Engineer: The target is the chaperone FlgN from Plesiomonas shigelloides, and the binder is an 81-residue minibinder with three helices.

Target sequence: MTLSINDLLEQQQQTLLALDPLIEQELQALIAHDAEQIQALSEQKNQLLQTLQQGDQAIAAHPERSQLLADDPRLVAIRQSLSSCQTRNALLGEVMKEARISLSRLESQLMAIRGKEMMTYDAEGRTRNTSTLGNNVRV

Starting binder: SELLEALREFKREMEEIFDRVEDRLDRGDYPDAEEIREAMREVLDQLDELEREAEEGDSEEEVIEAAEYLVDFLRALANLQ

This is the structural model for those sequences.
């Protein structure tokens, strides 16, 4: 069964509406510096953005596409919303790709500093371990 | 100290990256531009605080834990698409 072009447009509009609360929650998680929430919301957002992109391609290739004006207001609104979301994602992703080297270096430096502190405990007898797992050996 | 040097180097690098983000925000009509600016400003403020704490000789463990939390946040931000 083949969906009509109006059905595809309705699906796209519903997906855009579902995207709004995710964007708001992502902004709140950004302000709160909540790394786990950002990751979960980003995965959900990426799924909806992929759905929008696939739907746009399906509309463009649809046999009934010629029945719509090239500048149909619904198509314009959908593409503007998708373009805006993709532009923001591209900006942060592109910028933060440059930060990944710096992030990895800092993380490694922090691990090395902490490792020296743990080796000091071993050199003085025993690593202090508050875990209930009884793990008294270096990790 | 080694921790202080690491934090200073990282802060300098983030300042350069955030300057490029700021330039792009100024040139376009991005949704949420003000929220992004605020988040970047808060990251730099936290790095200033960590640098200050490391310089003052505060507990090294507490400074490392705070820095690791910030790293986790920034890594999650880098995974945005």
């Amino acid at each position: 069964m083949t969906l009509s072009i109006n059905d595809l447009l309705e699906q796209q509009q519903q997906t855009l509406l579902a995207l709004d609360p995710l964007i708001e929650q992502e902004l709140q998680a950004l302000i709160a510096h909540d790394a786990e929430q950002i990751q979960a919301l980003s995965e959900q957002k990426n799924q909806l953005l992929q759905t929008l992109q696939q739907g746009d391609q399906a509309i463009a290739a649809h046999p009934e596409r010629s029945q719509l004006l090239a500048d149909d207001p619904r198509l314009v609104a959908i593409r503007q919303s998708l373009s805006s979301c993709q532009t923001r994602n591209a900006l942060l992703g592109e910028v933060m790709k440059e930060a990944r080297i710096s992030l990895s270096r800092l993380e490694s430096q922090l691990m090395a500093i902490r490792g020296k502190e743990m080796m000091t405990y071993d050199a003085e007898g025993r690593t202090r371990n508050t875990s209930t797992l009884g793990n008294n050996v270096r990790v | 100290s080694e921790l202080l040097e690491a934090l200073r180097e990282f802060k300098r690098e983030m300042e350069e990256i955030f300057d490029r983000v700021e330039d792009r925000l100024d040139r376009g009509d991005y949704p949420d531009a003000e929220e992004i600016r605020e988040a970047m400003r808060e990251v730099l403020d936290q790095l200033d605080e960590l640098e200050r704490e490391a310089e003052e000789g505060d507990s090294e463990e507490e400074v490392i834990e705070a820095a690791e939390y910030l790293v986790d946040f920034l890594r999650a931000l880098a995974n945005l698409q």

What is the site like?

Analyst: It is mostly helical. One stretch of the target includes Leu27, Leu30, Ile31 and a short loop at His33. Another runs from Ser84 to Glu117, mixing hydrophobic and charged side chains. Every structure and outcome here is computed from a predicted interface, not measured.

Engineer: What happens with Glu13→Ser in the binder's helix 1 and Val71→Met in helix 3?

Analyst: The pair is predicted to be tolerated, without improving on the start. Ser13 keeps the hydrogen bond to target Ser102 but loses the salt bridge to Arg105. Met71 extends from target Leu106 to Leu103 and Glu107, so gain and loss may cancel. Neither swap is kept.

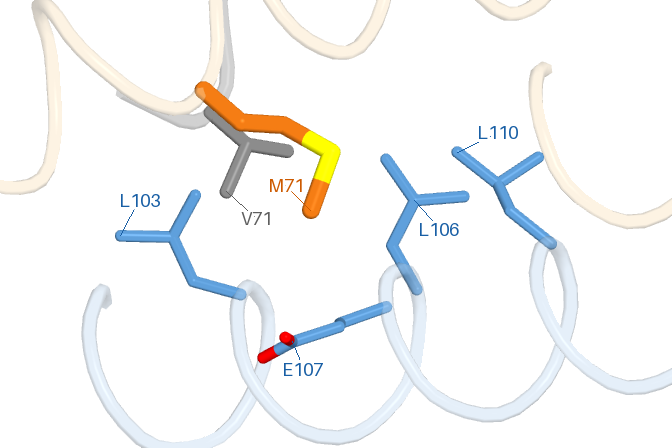
Val71→Met is shown with the old side chain gray, the new one orange, and target Leu103, Leu106, Glu107 and Leu110 blue. In every panel, a dashed line is a polar contact in that particular model; only those that persist from model to model count as bonds in the text.

Engineer: And Glu13→Asp, with Pro31→Arg in the loop after helix 1?

Analyst: Predicted binding is about the same, so the starting design stays. Aspartate, though shorter, preserves the contacts with target Ser102 and Arg105. Arg31 only grazes target Ser84, where the proline rests.

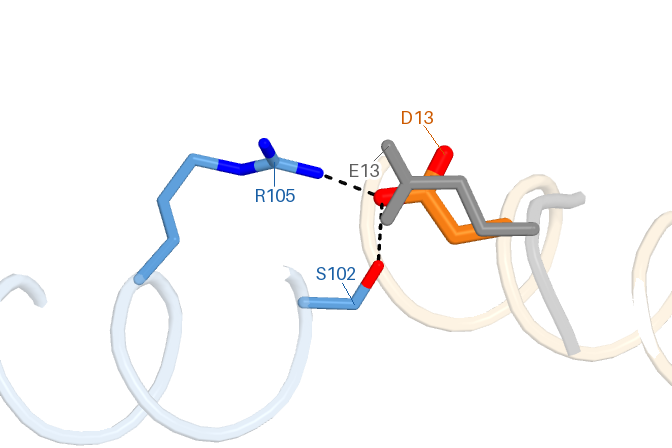
Glu13→Asp is shown with target Ser102 and Arg105.

Engineer: How about Arg24→Lys in helix 1 and Glu60→Leu in helix 3?

Analyst: These are predicted to be tolerated, with no gain to carry forward. Lys24 stays against target Leu91 but loses the salt bridge to Glu94. Leu60 removes a negative charge near target Glu117 and lies against that residue and Ile113, possibly offsetting the loss.

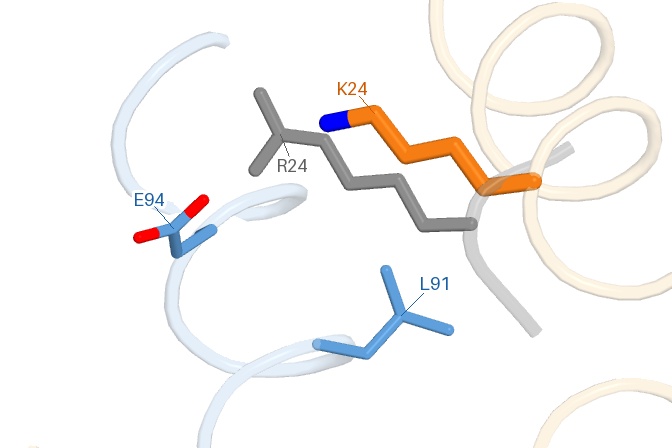
Arg24→Lys appears with target Leu91 and Glu94.

Engineer: What about Glu9→Asp in helix 1 with Glu60→Trp?

Analyst: The candidate is predicted to leave binding about level, and is not adopted. The shorter Asp9 loses the salt bridge to target Arg105, while Trp60 replaces the like-charge pairing with packing against target Glu117.

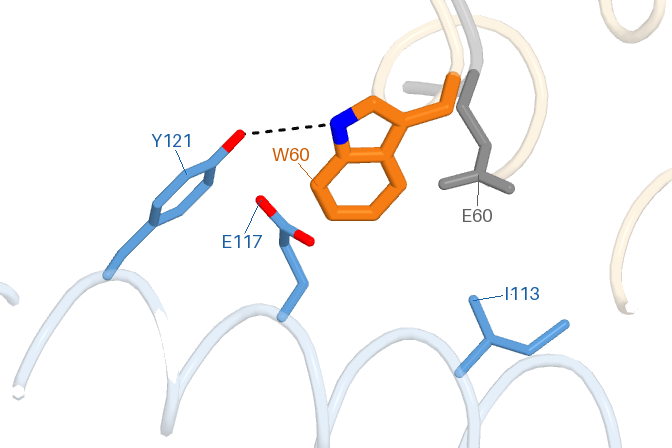
Glu60→Trp is shown with target Ile113, Glu117 and Tyr121.

Engineer: What do Ile64→Val in helix 3 and Gln81→Tyr at the C-terminus do?

Analyst: They are predicted to boost binding, giving a new best design so far. Gln81 offers just a backbone hydrogen bond with target Asn89. Tyrosine lays its ring against target Asn89 and Leu92 and hydrogen-bonds to Glu26, which plausibly suits this partly hydrophobic, partly polar spot. Position 64 shifts from target Leu110 and Ile113 to Arg114. Both swaps are kept, though their contributions cannot be separated.

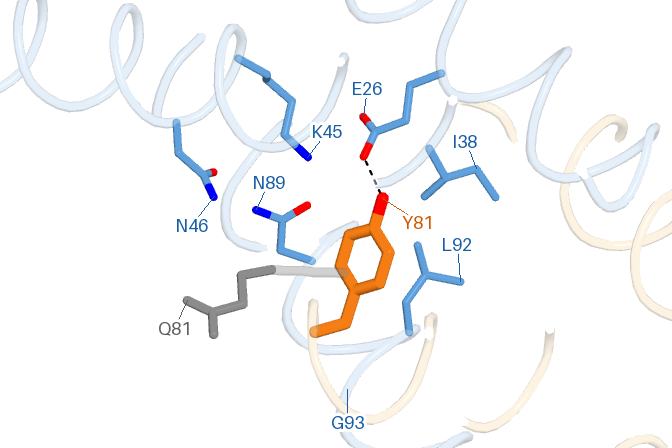
Gln81→Tyr is shown with target Glu26, Ile38, Lys45, Asn46, Asn89, Leu92 and Gly93.

Engineer: From there, what of Leu25→Ala in helix 1 and Ala39→Ile in helix 2?

Analyst: This pair is predicted to diminish binding, and is dropped. Ala25 gives up a faint touch on target Leu91. Ala39 fits against target Leu30 and Ile31, whereas isoleucine meets only Leu30. The salt bridge to target Arg88 also passes from binder Asp32 to Glu35, so the extra bulk may shift helix 2.

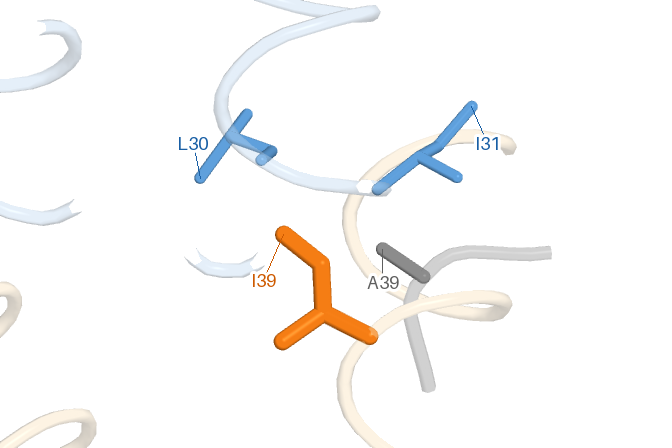
Ala39→Ile appears with target Leu30 and Ile31.

Engineer: Suppose helix 2 takes Glu38→Phe and Gln46→Arg, along with Tyr81→Gly?

Analyst: That is predicted to be severely damaging. Glycine has no side chain to replace the tyrosine's packing or its hydrogen bond to target Glu26. Arg46 also loses glutamine's hydrogen bond to target His33, while Phe38 merely retains contact with target Ile31. The best design so far stands.

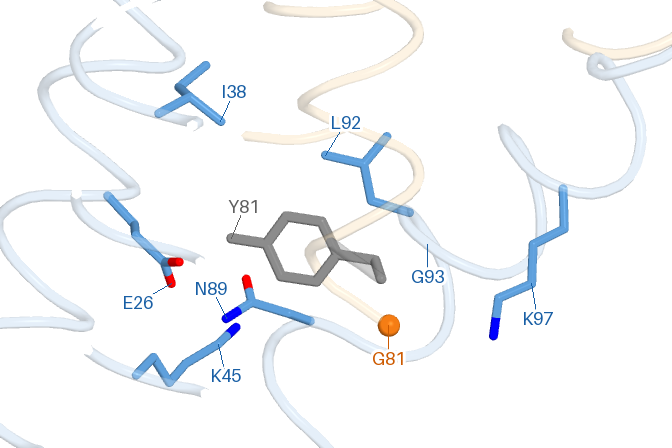
Tyr81→Gly is shown with target Glu26, Ile38, Lys45, Asn89, Leu92, Gly93 and Lys97.

Engineer: And Met14→Phe in helix 1, Glu42→Ala in helix 2, and Tyr81→Gln?

Analyst: They are predicted to diminish binding sharply, so none is kept. Gln81 rests on target Gly93 in place of the tyrosine's three partners. Phe14 loses methionine's contact with target Ala99, perhaps because a rigid ring fits less readily than a flexible chain. Ala42 settles against target Ile31, which does not compensate.

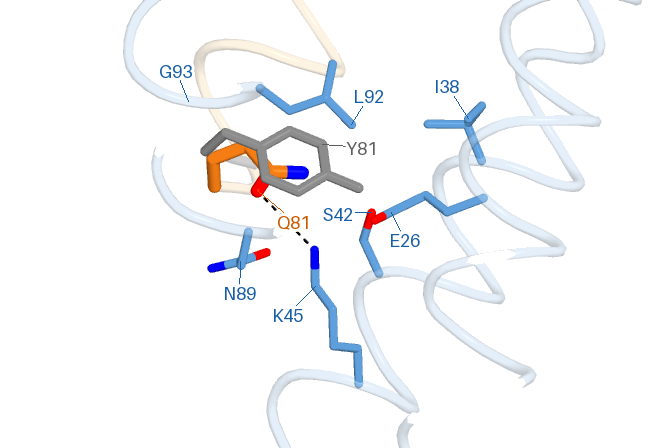
Tyr81→Gln is shown with target Glu26, Ile38, Ser42, Lys45, Asn89, Leu92 and Gly93.

Engineer: What if Tyr81→Gln comes with Ile17→Ser in helix 1?

Analyst: This candidate is predicted to be damaging, and is set aside. Gln81 returns to its lone backbone hydrogen bond with target Asn89. Ser17 exchanges packing on target Glu98 and Ala99 for a hydrogen bond to the backbone of Val95. Binder Glu2 also loses its hold on target Ile113 and Lys116.

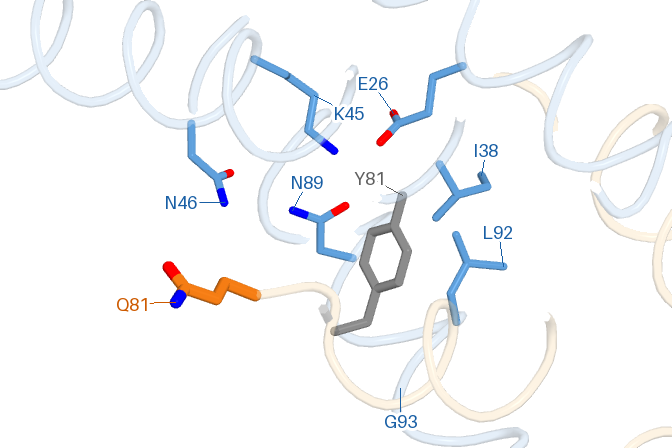
Tyr81→Gln appears with target Glu26, Ile38, Lys45, Asn46, Asn89, Leu92 and Gly93.

Engineer: How does Leu3→Phe in helix 1 fare with Phe73→Val and Arg75→Tyr in helix 3?

Analyst: Together they are predicted to diminish binding, and are discarded. Val73 retains target His33 and Ala35 but no longer reaches Leu30 and Ile38, probably leaving hydrophobic space unfilled. Tyr75 hydrogen-bonds to target Glu107 where arginine forms a salt bridge. Phe3 adds contact with target Leu110, apparently too little to offset these losses.

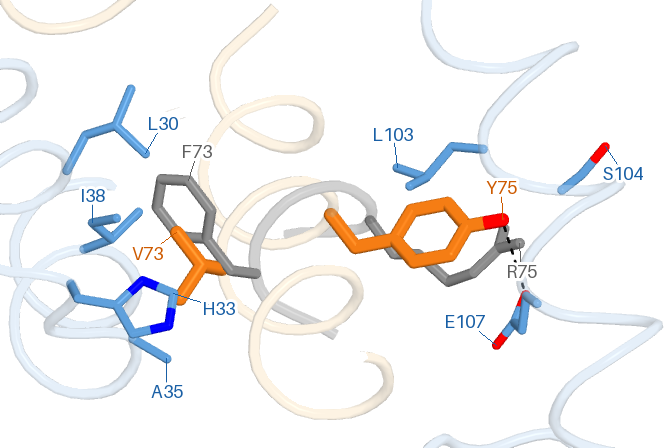
Phe73→Val and Arg75→Tyr are shown with target Leu30, His33, Ala35, Ile38, Leu103, Ser104 and Glu107.

Engineer: What about Ala6→Phe and Ile17→Ala in helix 1, plus Ala67→Ile in helix 3?

Analyst: The set is predicted to be damaging and goes no further. Phe6 adds contact with target Arg105, and Ile67 with target Leu106. However, Ala17 meets target Val95 instead of Glu98 and Ala99, and binder Glu2 and Glu13 lose their salt bridges. The larger side chains may gain contact at their neighbors' expense.

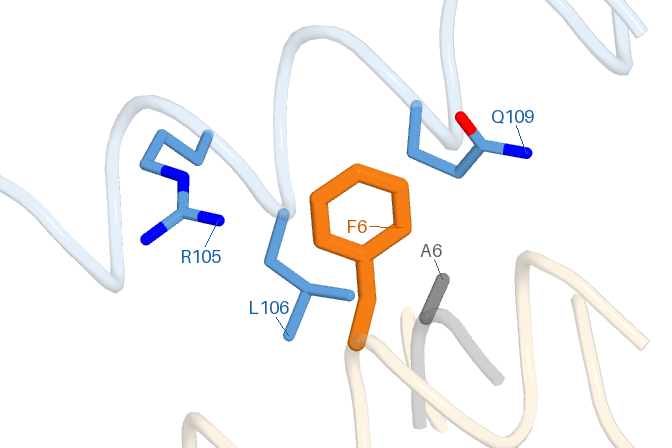
Ala6→Phe appears with target Arg105, Leu106 and Gln109.

Engineer: And Asp32→Ile in the loop, Glu38→Ile in helix 2 and Glu65→Trp in helix 3?

Analyst: These are predicted to diminish binding greatly, so the best design so far is unchanged. Ile32 still lies against target Arg88 but cannot form aspartate's salt bridge, a plausible cost. Position 38 moves from target Ile31 to Leu27, and Trp65, like the glutamate, only brushes target Arg114.

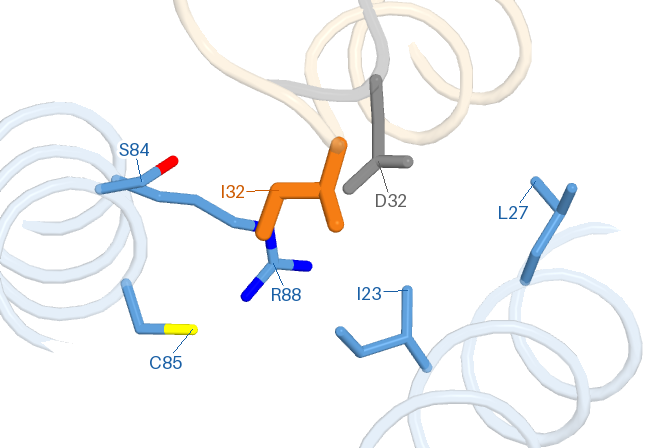
Asp32→Ile is shown with target Ile23, Leu27, Ser84, Cys85 and Arg88.

Engineer: What comes of Ile17→Asn with Val43→His in helix 2?

Analyst: The pair is predicted to be damaging, and neither stays. His43 gains a hydrogen bond to target His33, and Asn17 gains one to the backbone of target Val95. But isoleucine's packing on target Glu98 and Ala99 disappears. Burying polar groups costs them their bonds to water, which the new bonds may not repay.

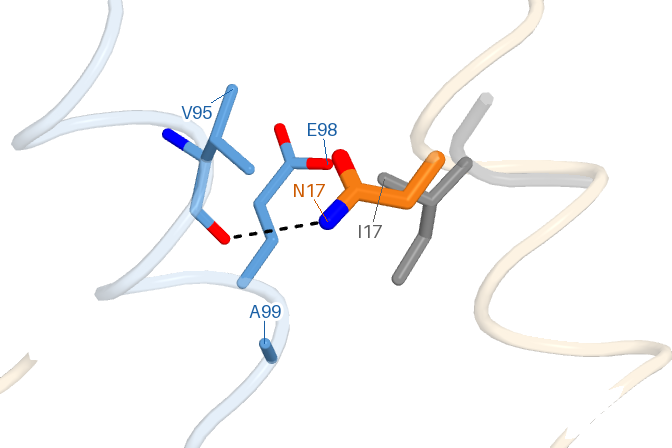
Ile17→Asn appears with target Val95, Glu98 and Ala99.

Engineer: How about Glu35→Arg and Glu42→Ser, both in helix 2?

Analyst: This candidate is predicted to be advantageous and becomes the best design so far. Glu35 sits near the equally negative target Glu24; arginine turns that into a salt bridge while staying against target Leu27. Glu42 hardly engages, whereas the small serine hydrogen-bonds to target His33 and the backbone of Ile31. Either swap, or both, could account for the gain.

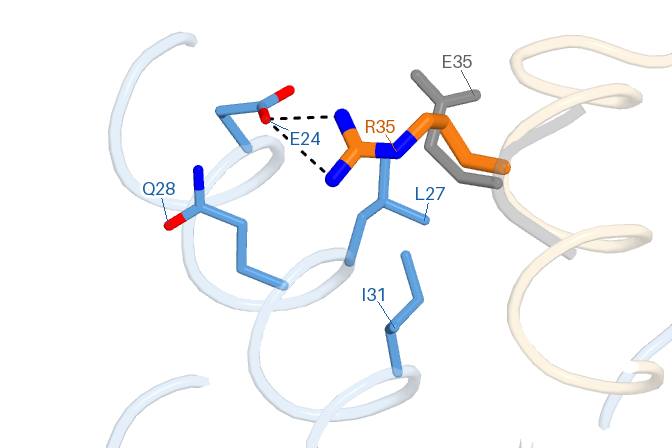
Glu35→Arg is shown with target Glu24, Leu27, Gln28 and Ile31.

Engineer: On that design, what do Met14→Tyr and Ala67→Leu do?

Analyst: They are predicted to diminish binding, and are left behind. Tyr14, like phenylalanine earlier, loses target Ala99. Leu67 meets target Leu110 just as alanine does, while binder Glu68 loses its own contact there, so the added bulk seems to buy nothing.

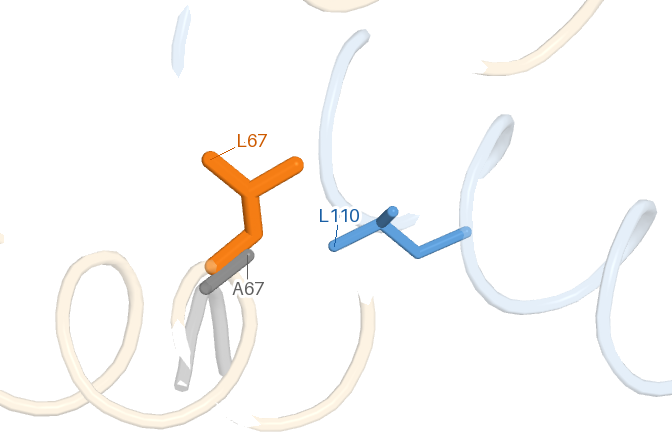
Ala67→Leu appears with target Leu110.

Engineer: And Arg75→Thr with Tyr81→Gln?

Analyst: The combination is predicted to be strongly damaging, and is rejected. Short, uncharged threonine loses the salt bridge to target Glu107, and Gln81 finds no stable partner. Helix 3 and its tail thus give up two separate attachments.

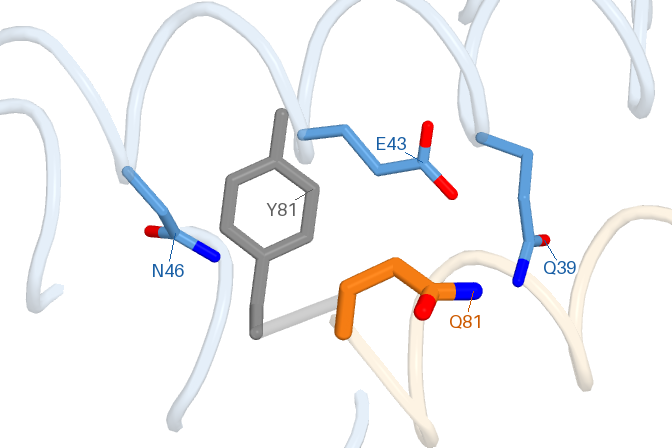
Tyr81→Gln is shown with target Gln39, Glu43 and Asn46, with the old binder laid onto the new pose.

Engineer: What about Glu60→Gln, Glu65→Asp and Ala76→Thr, all in helix 3?

Analyst: They are predicted to boost binding, and all are kept. Each old side chain only skims the target. Now Gln60 hydrogen-bonds to target Glu117, Asp65 forms a salt bridge with target Arg114, and Thr76 sits against target Ala35. A neutral amide plausibly suits an acidic neighbor, but the credit cannot be divided among the three.

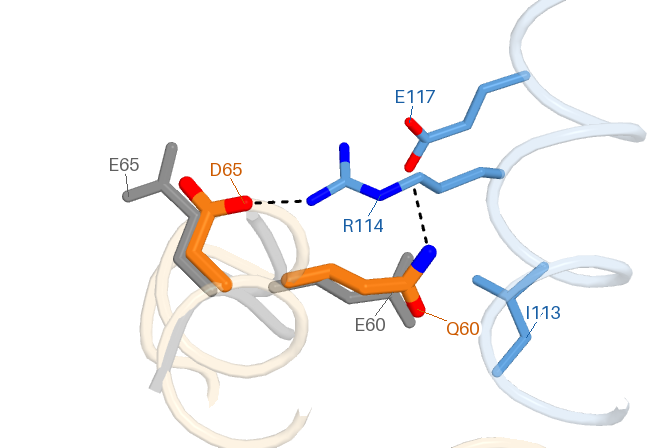
Glu60→Gln and Glu65→Asp are shown with target Ile113, Arg114 and Glu117.

Engineer: Which design is best overall?

Analyst: That one. It carries Glu35→Arg, Glu42→Ser, Glu60→Gln, Ile64→Val, Glu65→Asp, Ala76→Thr and Gln81→Tyr. Its predicted binding is far better than the starting design's, and its interface is modelled with confidence.

Final binder: SELLEALREFKREMEEIFDRVEDRLDRGDYPDAERIREAMRSVLDQLDELEREAEEGDSQEEVVDAAEYLVDFLRTLANLY

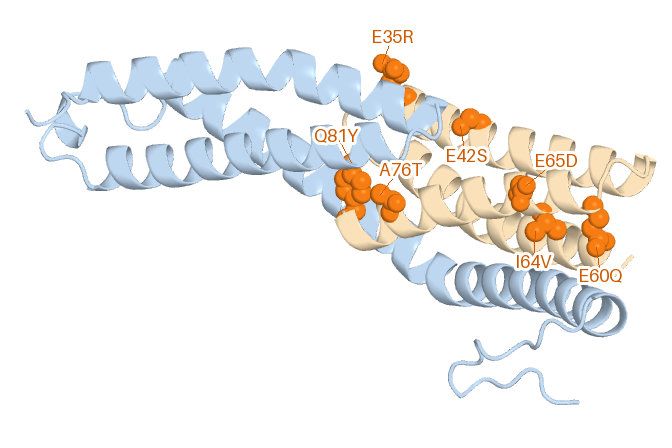
The final complex shows the target in pale blue and the binder in pale orange, with side chains that differ from the start as orange spheres.

Engineer: So what does this target want from a binder?

Analyst: The predictions favor a hydrophobic center edged with matched polar groups. Binder Phe10, Met14, Ile17, Val71 and Leu74 cover the target from Met96 to Leu106, while binder Phe73 and Leu77 meet target Leu30. At binder position 81 they favor tyrosine, which can both pack and hydrogen-bond; every candidate that removes it falls back.

Around that center, they favor binder Arg35 opposite target Glu24, Asp32 opposite Arg88, Arg75 opposite Glu107 and Asp65 opposite Arg114. A small hydrogen-bonding residue appears to suit binder position 42, and a neutral amide position 60.

They argue against aromatic rings at binder position 14, small or polar residues at 17, shrinking Phe73, and neutralizing Asp32 or Arg75. Extra bulk at binder Ala6, Ala39 or Ala67 also appears only in poorer candidates. Because the swaps always come in groups, each of these preferences remains an inference.